Study guide: a minibinder against Csx3

The target is the CRISPR-associated protein Csx3 from Bacteroidota; the stretch modelled here may be one domain of it. The binder is a 63-residue minibinder. Nothing here was tested at the bench: the structures and the effects on binding alike are a model's predictions.

Target sequence: MHFELKEDEKWVVIHFEGEGIILPEELRTISPPDLVKLKLSHKGVVLSGRGPVWLYSFLTHFYHPAAFIATFDTHLNKAVVTSSHVSGFSEGDILEL
Starting binder sequence: QSYPIYVMGNPNPEERLRLSIILARKLRKLGKHSQEEIFEMARESLALSPEDYRELRRVILAE

Folding the sequences together gives this model.
Amino acid sequence: MHFELKEDEKWVVIHFEGEGIILPEELRTISPPDLVKLKLSHKGVVLSGRGPVWLYSFLTHFYHPAAFIATFDTHLNKAVVTSSHVSGFSEGDILEL
Amino acid sequence: QSYPIYVMGNPNPEERLRLSIILARKLRKLGKHSQEEIFEMARESLALSPEDYRELRRVILAE
């Protein structure tokens, strides 16, 4: 599992790639980017990548302290906010990447 | 298989063989399955032909 980051003004896009196959046990060994170490903890997180629902659930919980959580929808080619701790972003909001 | 395995996209037969080798290596690293169990899990998960199953076994056994 590899992670790539793209920083924007109010969010960071966290893109993940799982080598074509992802096992549930890998949740114990993946190391998602630490927003505190990267000084990005004040920003929202946009999750992007091909993966199972349980990987998205894991990452959403992992990043719950972020300003907001959004997921990238490949059909829309945009991100959708799924939860937020900050004014200006609400569930269902659409983000242009 | 007893574990849900996520396979990205819709792999063609050549990709299924490559992915089966990756899967077998991941399962071996876990240390929870016998080598024969690993071969069966990889064959079933990637729907390998008998020819590709033999190639999977050849590659993994050579390691």
């Amino acid at each position: 599992m590899h992670f790539e980051l793209k920083e924007d003004e109010k969010w960071v896009v966290i893109h993940f790639e799982g080598e074509g196959i992802i096992l549930p046990e890998e949740l114990r060994t993946i190391s998602p980017p630490d927003l505190v170490k990267l000084k990005l903890s004040h920003k929202g997180v946009v999750l992007s990548g091909r993966g199972p629902v349980w990987l998205y659930s894991f990452l959403t919980h992992f990043y719950h302290p972020a300003a907001f959580i959004a997921t990238f929808d490949t059909h829309l080619n945009k991100a959708v906010v799924t939860s937020s701790h900050v004014s200006g972003f609400s569930e269902g909001d659409i983000l242009e990447l | 298989q007893s574990y849900p395995i996520y396979v990205m996209g819709n792999p063609n037969p050549e990709e299924r063989l490559r992915l089966s080798i990756i899967l077998a290596r991941k399962l071996r690293k876990l240390g929870k399955h016998s080598q024969e169990e690993i071969f069966e899990m990889a064959r079933e998960s990637l729907a390998l032909s008998p020819e590709d199953y033999r190639e999977l076994r050849r590659v993994i056994l050579a390691e």

In the modelled starting complex, the binder lays an N-terminal loop and its first helix against the target. Loop residues Tyr6 and Met8 pair backbone to backbone with target Ile22 and Gly20, and the Tyr6 side chain rests on target Ile22, Arg50, Gly51 and Pro52. Ile5 packs against target Leu23, and Val7 against target Ile21. From the helix, Leu19 and Leu23 cover target Ile21, Lys26 forms salt bridges with target Glu19 and Glu26, and Leu30 lies against target Glu25. Just past the helix, Lys32 sits near target Arg28, which carries the same charge.

Each mutation below is made on the best design so far, which changes only when a variant is predicted to beat it.

1. Q: Consider V7I with M8Y, two neighbors in the binder's N-terminal loop. Do they raise, lower, or preserve predicted binding to the target?
A: Preserve it, roughly; the starting design stays the best design so far. Ile7 still packs on target Ile21, as Val7 does. Tyr8 keeps the backbone pairing with target Gly20, reaches target Gly18 and Ile22 as well, and adds a side-chain hydrogen bond to the backbone of target Arg50. These extra contacts bring no predicted gain, and the contacts do not show why.

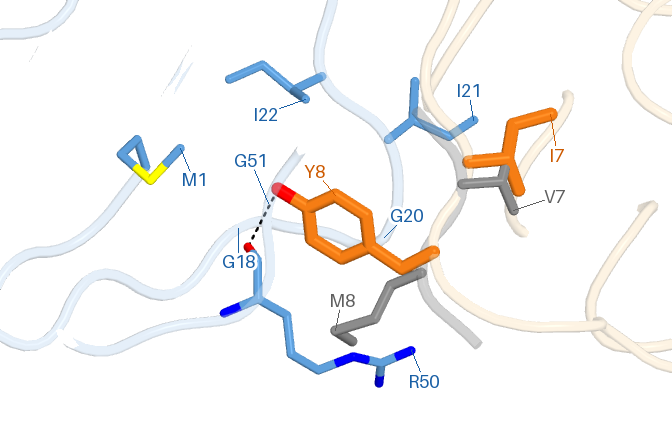
Close-up of V7I and M8Y, old side chains gray and new ones orange, with target residues including Gly20, Ile21 and Arg50 in blue. Each close-up shows one of several predicted models, with close polar atoms joined by dashes; some don't hold up in repeat predictions, and the text doesn't count them.

2. Q: Tag the K32V variant, changed in the loop just after the first helix, with one of: better, worse, tie.
A: Tie, by prediction, so Lys32 stays. Lys32 sits near target Arg28, positive beside positive, while Val32 makes no steady contact with the target. Elsewhere, Lys26 gains a hydrogen bond to the backbone of target Ile21, and Leu27 packs on target Leu23. Removing the like charge seems to matter little here, perhaps because the lysine makes no favorable contact to begin with.

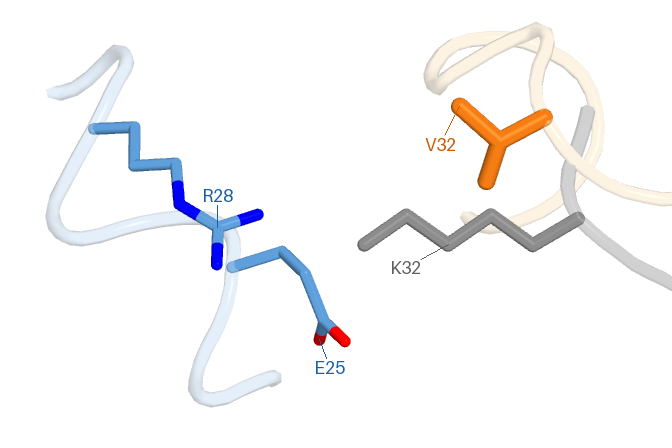
Close-up of K32V with target residues Glu25 and Arg28.

3. Q: Claim: the P4L variant, changed in the N-terminal loop, and the best design so far are predicted to bind the target about equally. True or false?
A: True, about equally, and Pro4 is kept. Both Pro4 and Leu4 only graze target Pro24. With so little contact before or after, a small effect is what one would expect.

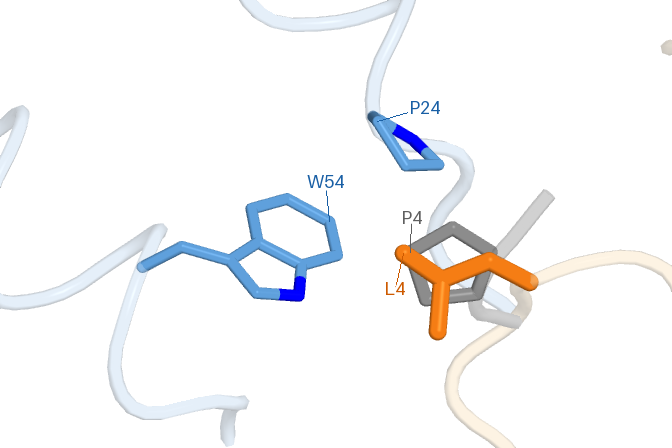
Close-up of P4L with target residues Pro24 and Trp54.

4. Q: Suppose someone swapped in L46Y, on the binder's second helix. Would that be a predicted upgrade for binding?
A: No, a downgrade, and Leu46 stays. Leu46 touches target Ile21 only lightly, and the model cannot place Tyr46 with confidence. A likely reason is that tyrosine is larger and more polar than leucine, which may suit a spot beside an isoleucine less well.

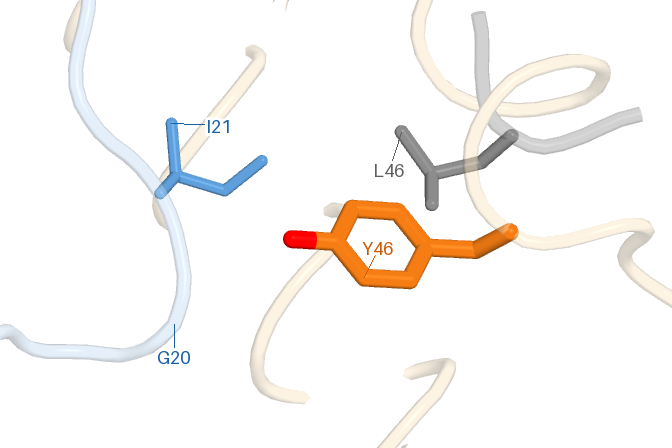
Close-up of L46Y with target residues Gly20 and Ile21.

5. Q: Consider L19N with K26R, both on the first helix. Do they raise, lower, or preserve predicted binding?
A: Lower it; neither mutation is carried forward. Leu19 packs on target Gly20 and Ile21, while Lys26 bridges to target Glu19 and Glu26 and lies along target Leu23. In the variant, neither new side chain has a trustworthy position. Asparagine is polar where leucine offers a greasy surface, which may hurt, but this pair alone cannot say how the loss divides.

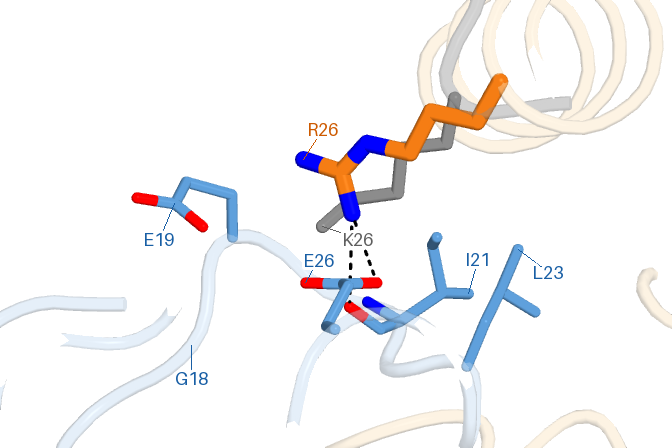
Close-up of K26R, from the variant that also carries L19N, with target residues including Glu19, Leu23 and Glu26.

6. Q: Tag the variant carrying K26R alone with one of: better, worse, tie.
A: Worse, by prediction, and Lys26 stays. Arg26 keeps both salt bridges, to target Glu19 and Glu26, still packs on target Leu23, and gains a hydrogen bond to the backbone of target Ile21. Binder Tyr3 also comes to rest on target Pro24. The only listed loss is packing against target Glu26, so the contacts do not really explain the result. Keeping the charge is evidently not enough.

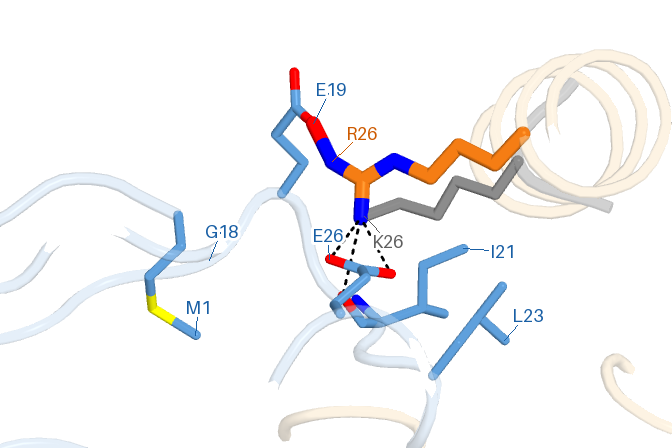
Close-up of K26R alone with target residues including Glu19, Ile21 and Glu26.

7. Q: Claim: the K26I variant, at the same helix position, and the best design so far are predicted to bind the target about equally. True or false?
A: False; the variant is predicted to bind worse, and Lys26 stays again. Ile26 has no confident placement. It is uncharged, so it cannot replace the salt bridges from Lys26 to target Glu19 and Glu26, which probably accounts for at least part of the loss.

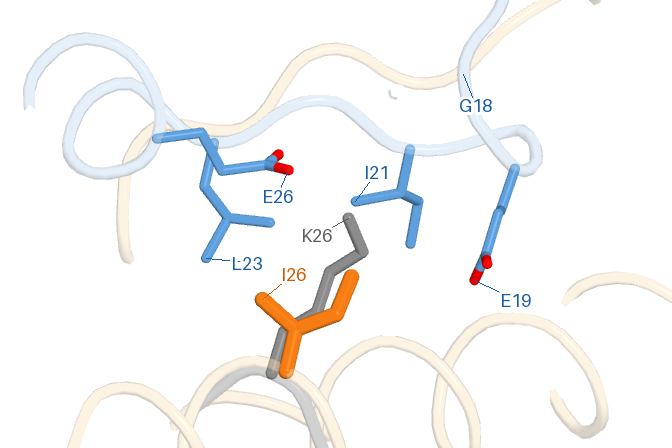
Close-up of K26I with target residues including Glu19, Leu23 and Glu26.

8. Q: Suppose someone swapped in M8A, in the N-terminal loop. Would that be a predicted upgrade for binding?
A: Yes, an upgrade, and M8A joins the best design so far. Ala8 keeps the backbone pairing with target Gly20 and the packing there, but gives up Met8's contact with target Arg50. Lys26 trades its salt bridge with target Glu19 for hydrogen bonds to the backbones of target Gly18 and Ile21, and binder Ile22 now packs on target Ile21. Perhaps a small side chain simply sits more easily here; the larger tyrosine, tried together with V7I, brought no gain.

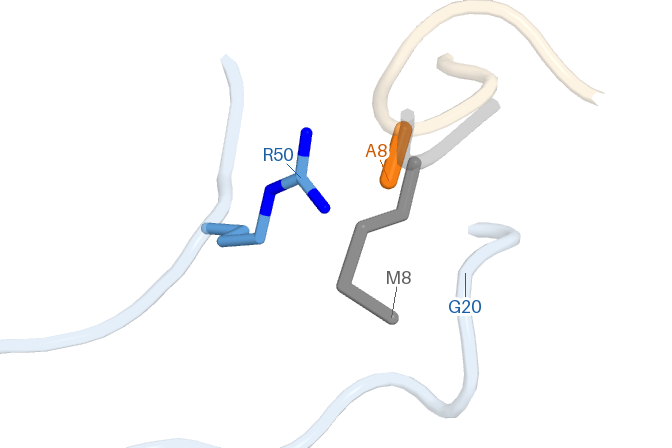
Close-up of M8A with target residues Gly20 and Arg50.

9. Q: Consider L19E, on the first helix. Does it raise, lower, or preserve predicted binding?
A: Lowers it, by a wide margin; Leu19 stays. Leu19 packs on target Gly20 and Ile21, and Glu19 of the binder finds no confident position there. A negative charge is a poor replacement for a greasy side chain beside an isoleucine, and the target's own Glu19 is close by, so like charges may add to the cost.

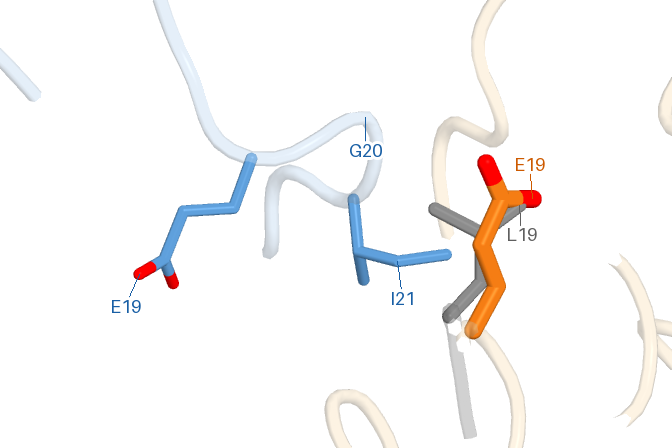
Close-up of L19E with target residues Glu19, Gly20 and Ile21.

10. Q: Tag the I5L variant, changed in the N-terminal loop, with one of: better, worse, tie.
A: Better, by prediction, and I5L is carried forward. Ile5 and Leu5 both pack on target Leu23. Around them, binder Tyr3 and Leu23 gain contact with that same target leucine, while Tyr6 loses contact with target Arg50, and Val7 and Ile22 lose theirs with target Ile21. Leucine and isoleucine are equally greasy and equal in size, differing only in shape, so a better fit against target Leu23 is a fair guess but not a proven one.

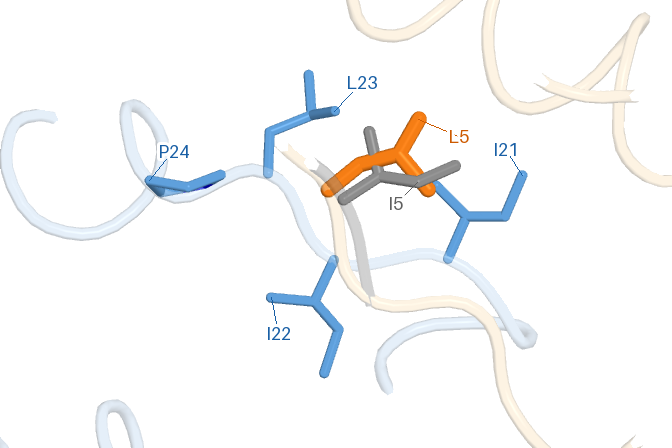
Close-up of I5L with target residues including Ile21, Ile22 and Leu23.

11. Q: Claim: the L27P variant, changed within the first helix, and the best design so far are predicted to bind the target about equally. True or false?
A: False; the variant is predicted to bind far worse, so Leu27 stays. Leu27 packs on target Leu23, and Pro27 makes no steady contact. Tyr3 also loses its packing on target Leu23 and its hydrogen bond to target Glu25, and Ala8 loses contact with target Arg50. Proline tends to disrupt helices, so the damage probably goes beyond one lost side chain.

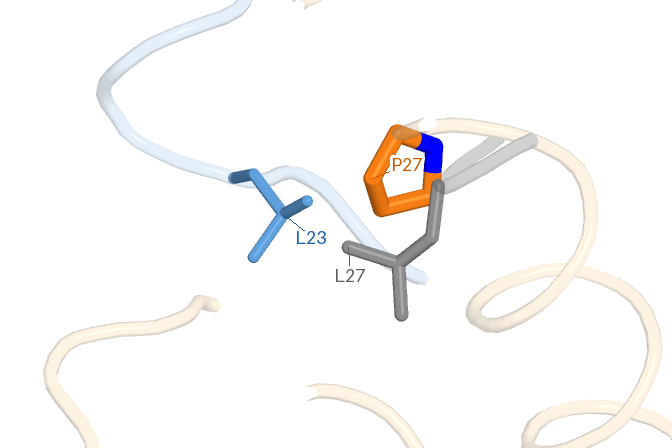
Close-up of L27P with target residue Leu23.

12. Q: Suppose someone swapped in Y3K, in the N-terminal loop, and L56F, on the third helix. Would that be a predicted upgrade for binding?
A: Yes, an upgrade, and both mutations are carried forward. Tyr3 packs on target Leu23 and Glu25 and hydrogen-bonds to Glu25; Lys3 still packs on Leu23 and makes a salt bridge with Glu25. Position 56 has no steady target contact before or after, though Leu46 now packs on target Ile21. The positive charge opposite Glu25 is a plausible source of the gain, but the two mutations were not tried apart.

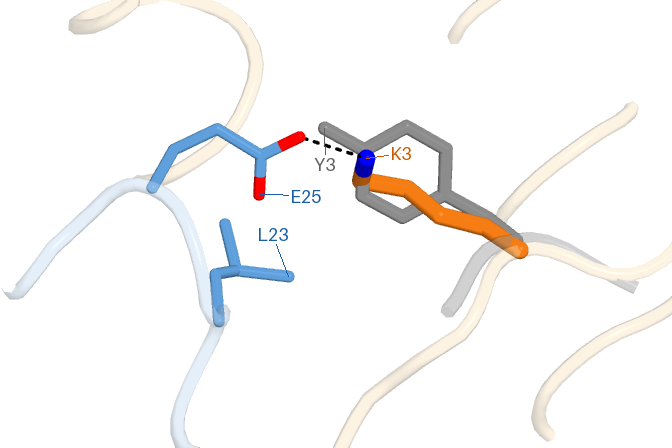
Close-up of Y3K with target residues Leu23 and Glu25.

13. Q: Consider L5A, in the N-terminal loop. Does it raise, lower, or preserve predicted binding?
A: Lowers it, by a wide margin; Leu5 stays. Leu5 packs firmly on target Leu23, while Ala5 only brushes target Ile21, Ile22, Leu23 and Pro24. Lys3 loses both its packing on target Leu23 and its salt bridge with target Glu25, and Ala8 loses target Arg50, though Leu30 gains contact with target Leu23. Alanine is probably too small to fill the space leucine fills.

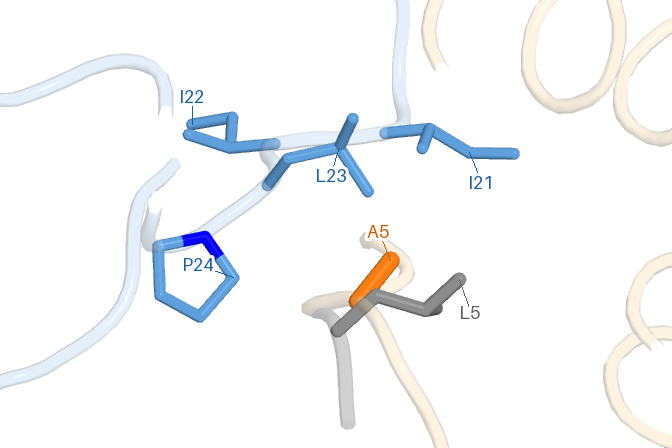
Close-up of L5A with target residues including Ile21, Leu23 and Pro24.

14. Q: Tag the variant carrying L5I and V7N, both in the N-terminal loop, with one of: better, worse, tie.
A: Worse, and by a wide margin in the prediction; neither mutation is kept. Ile5 only skims target Ile21 and Ile22, no longer packing on target Leu23. Residue 7 grazes target Gly20 and Ile21 either way. Lys3 again loses its contacts with target Leu23 and Glu25, and Ala8 loses target Arg50, while Lys26 and Leu30 gain contact with target Leu23. The lost leucine packing may contribute, but the pair does not reveal how much V7N costs.

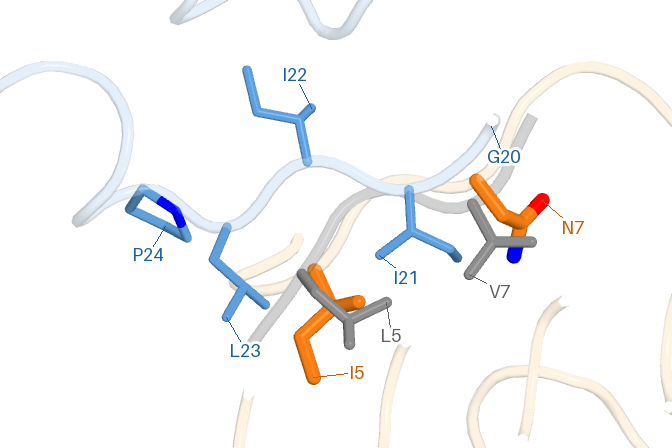
Close-up of L5I and V7N with target residues including Gly20, Ile21 and Leu23.

15. Q: Claim: the variant carrying Y6A, in the loop, and K26R, on the first helix, is predicted to bind the target about as well as the best design so far. True or false?
A: False; the variant is predicted to bind far worse, and Tyr6 and Lys26 both stay. Tyr6 pairs with the backbone of target Ile22 and covers target Ile22, Arg50, Gly51 and Pro52. Lys26 bridges to target Glu26 and hydrogen-bonds to the backbones of target Gly18 and Ile21. Neither replacement can be placed confidently. Alanine lacks tyrosine's broad ring, a likely loss, but K26R already looked harmful alone in an earlier background, so the blame is shared to an unknown degree.

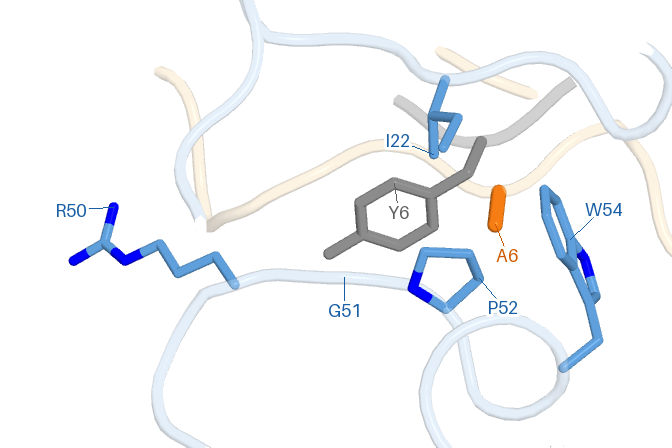
Close-up of Y6A, from the variant that also carries K26R, with target residues including Ile22, Arg50 and Pro52.

16. Q: Suppose someone swapped in L19E and L23R, both on the first helix. Would that be a predicted upgrade for binding?
A: No, a large downgrade; both leucines stay. Leu19 packs on target Gly20 and Ile21, and binder Leu23 on target Ile21 and Leu23. Neither charged replacement has a confident position. Putting charges where greasy side chains meet is likely costly, and L19E alone already looked very harmful, so the share due to L23R remains open.

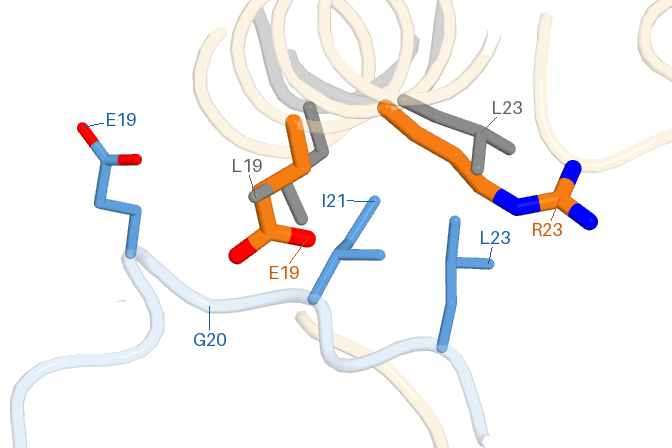
Close-up of L19E and L23R, with the variant laid onto the earlier design's pose and target residues Glu19, Gly20, Ile21 and Leu23 shown.

The best design overall therefore carries Y3K, I5L, M8A and L56F, and it is predicted to bind far better than the starting design.

Final binder sequence: QSKPLYVAGNPNPEERLRLSIILARKLRKLGKHSQEEIFEMARESLALSPEDYREFRRVILAE

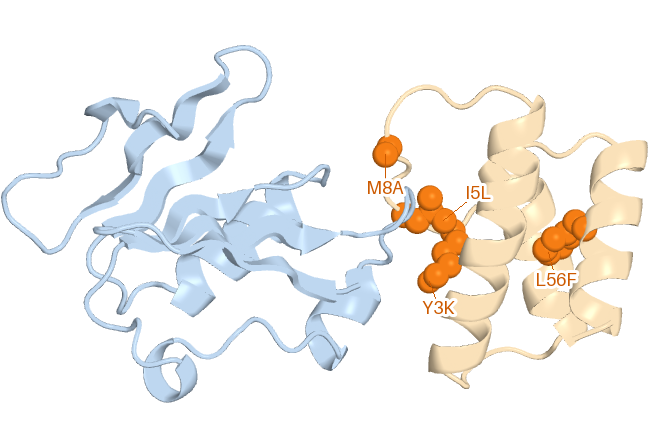
The whole final complex, target pale blue and binder pale orange, with the side chains that differ from the start as orange spheres.

What does this target want from a binder? The predictions favor a greasy surface over target Ile21 and Leu23, supplied by Leu5, Leu19, Leu23 and Leu27. At position 5, leucine looks better than isoleucine and far better than alanine. At position 19, a negative charge looks very costly; at position 27, so does proline. Position 46 also favors leucine over tyrosine.

Around that surface, the target's glutamates favor positive charge. Lysine is preferred at position 26, where both arginine and isoleucine look worse, and lysine at position 3 can pair with target Glu25, although its benefit was seen only alongside L56F. In the loop, Tyr6 covers a wide patch and is best kept, with the caution that its loss was tested only together with K26R. A small residue suits position 8, where the backbone pairing with target Gly20 survives every change tried. Positions 4 and 32 appear tolerant of the single changes made there. Above all, the predictions advise against placing charge or proline in the part of the first helix that faces the target's greasy residues.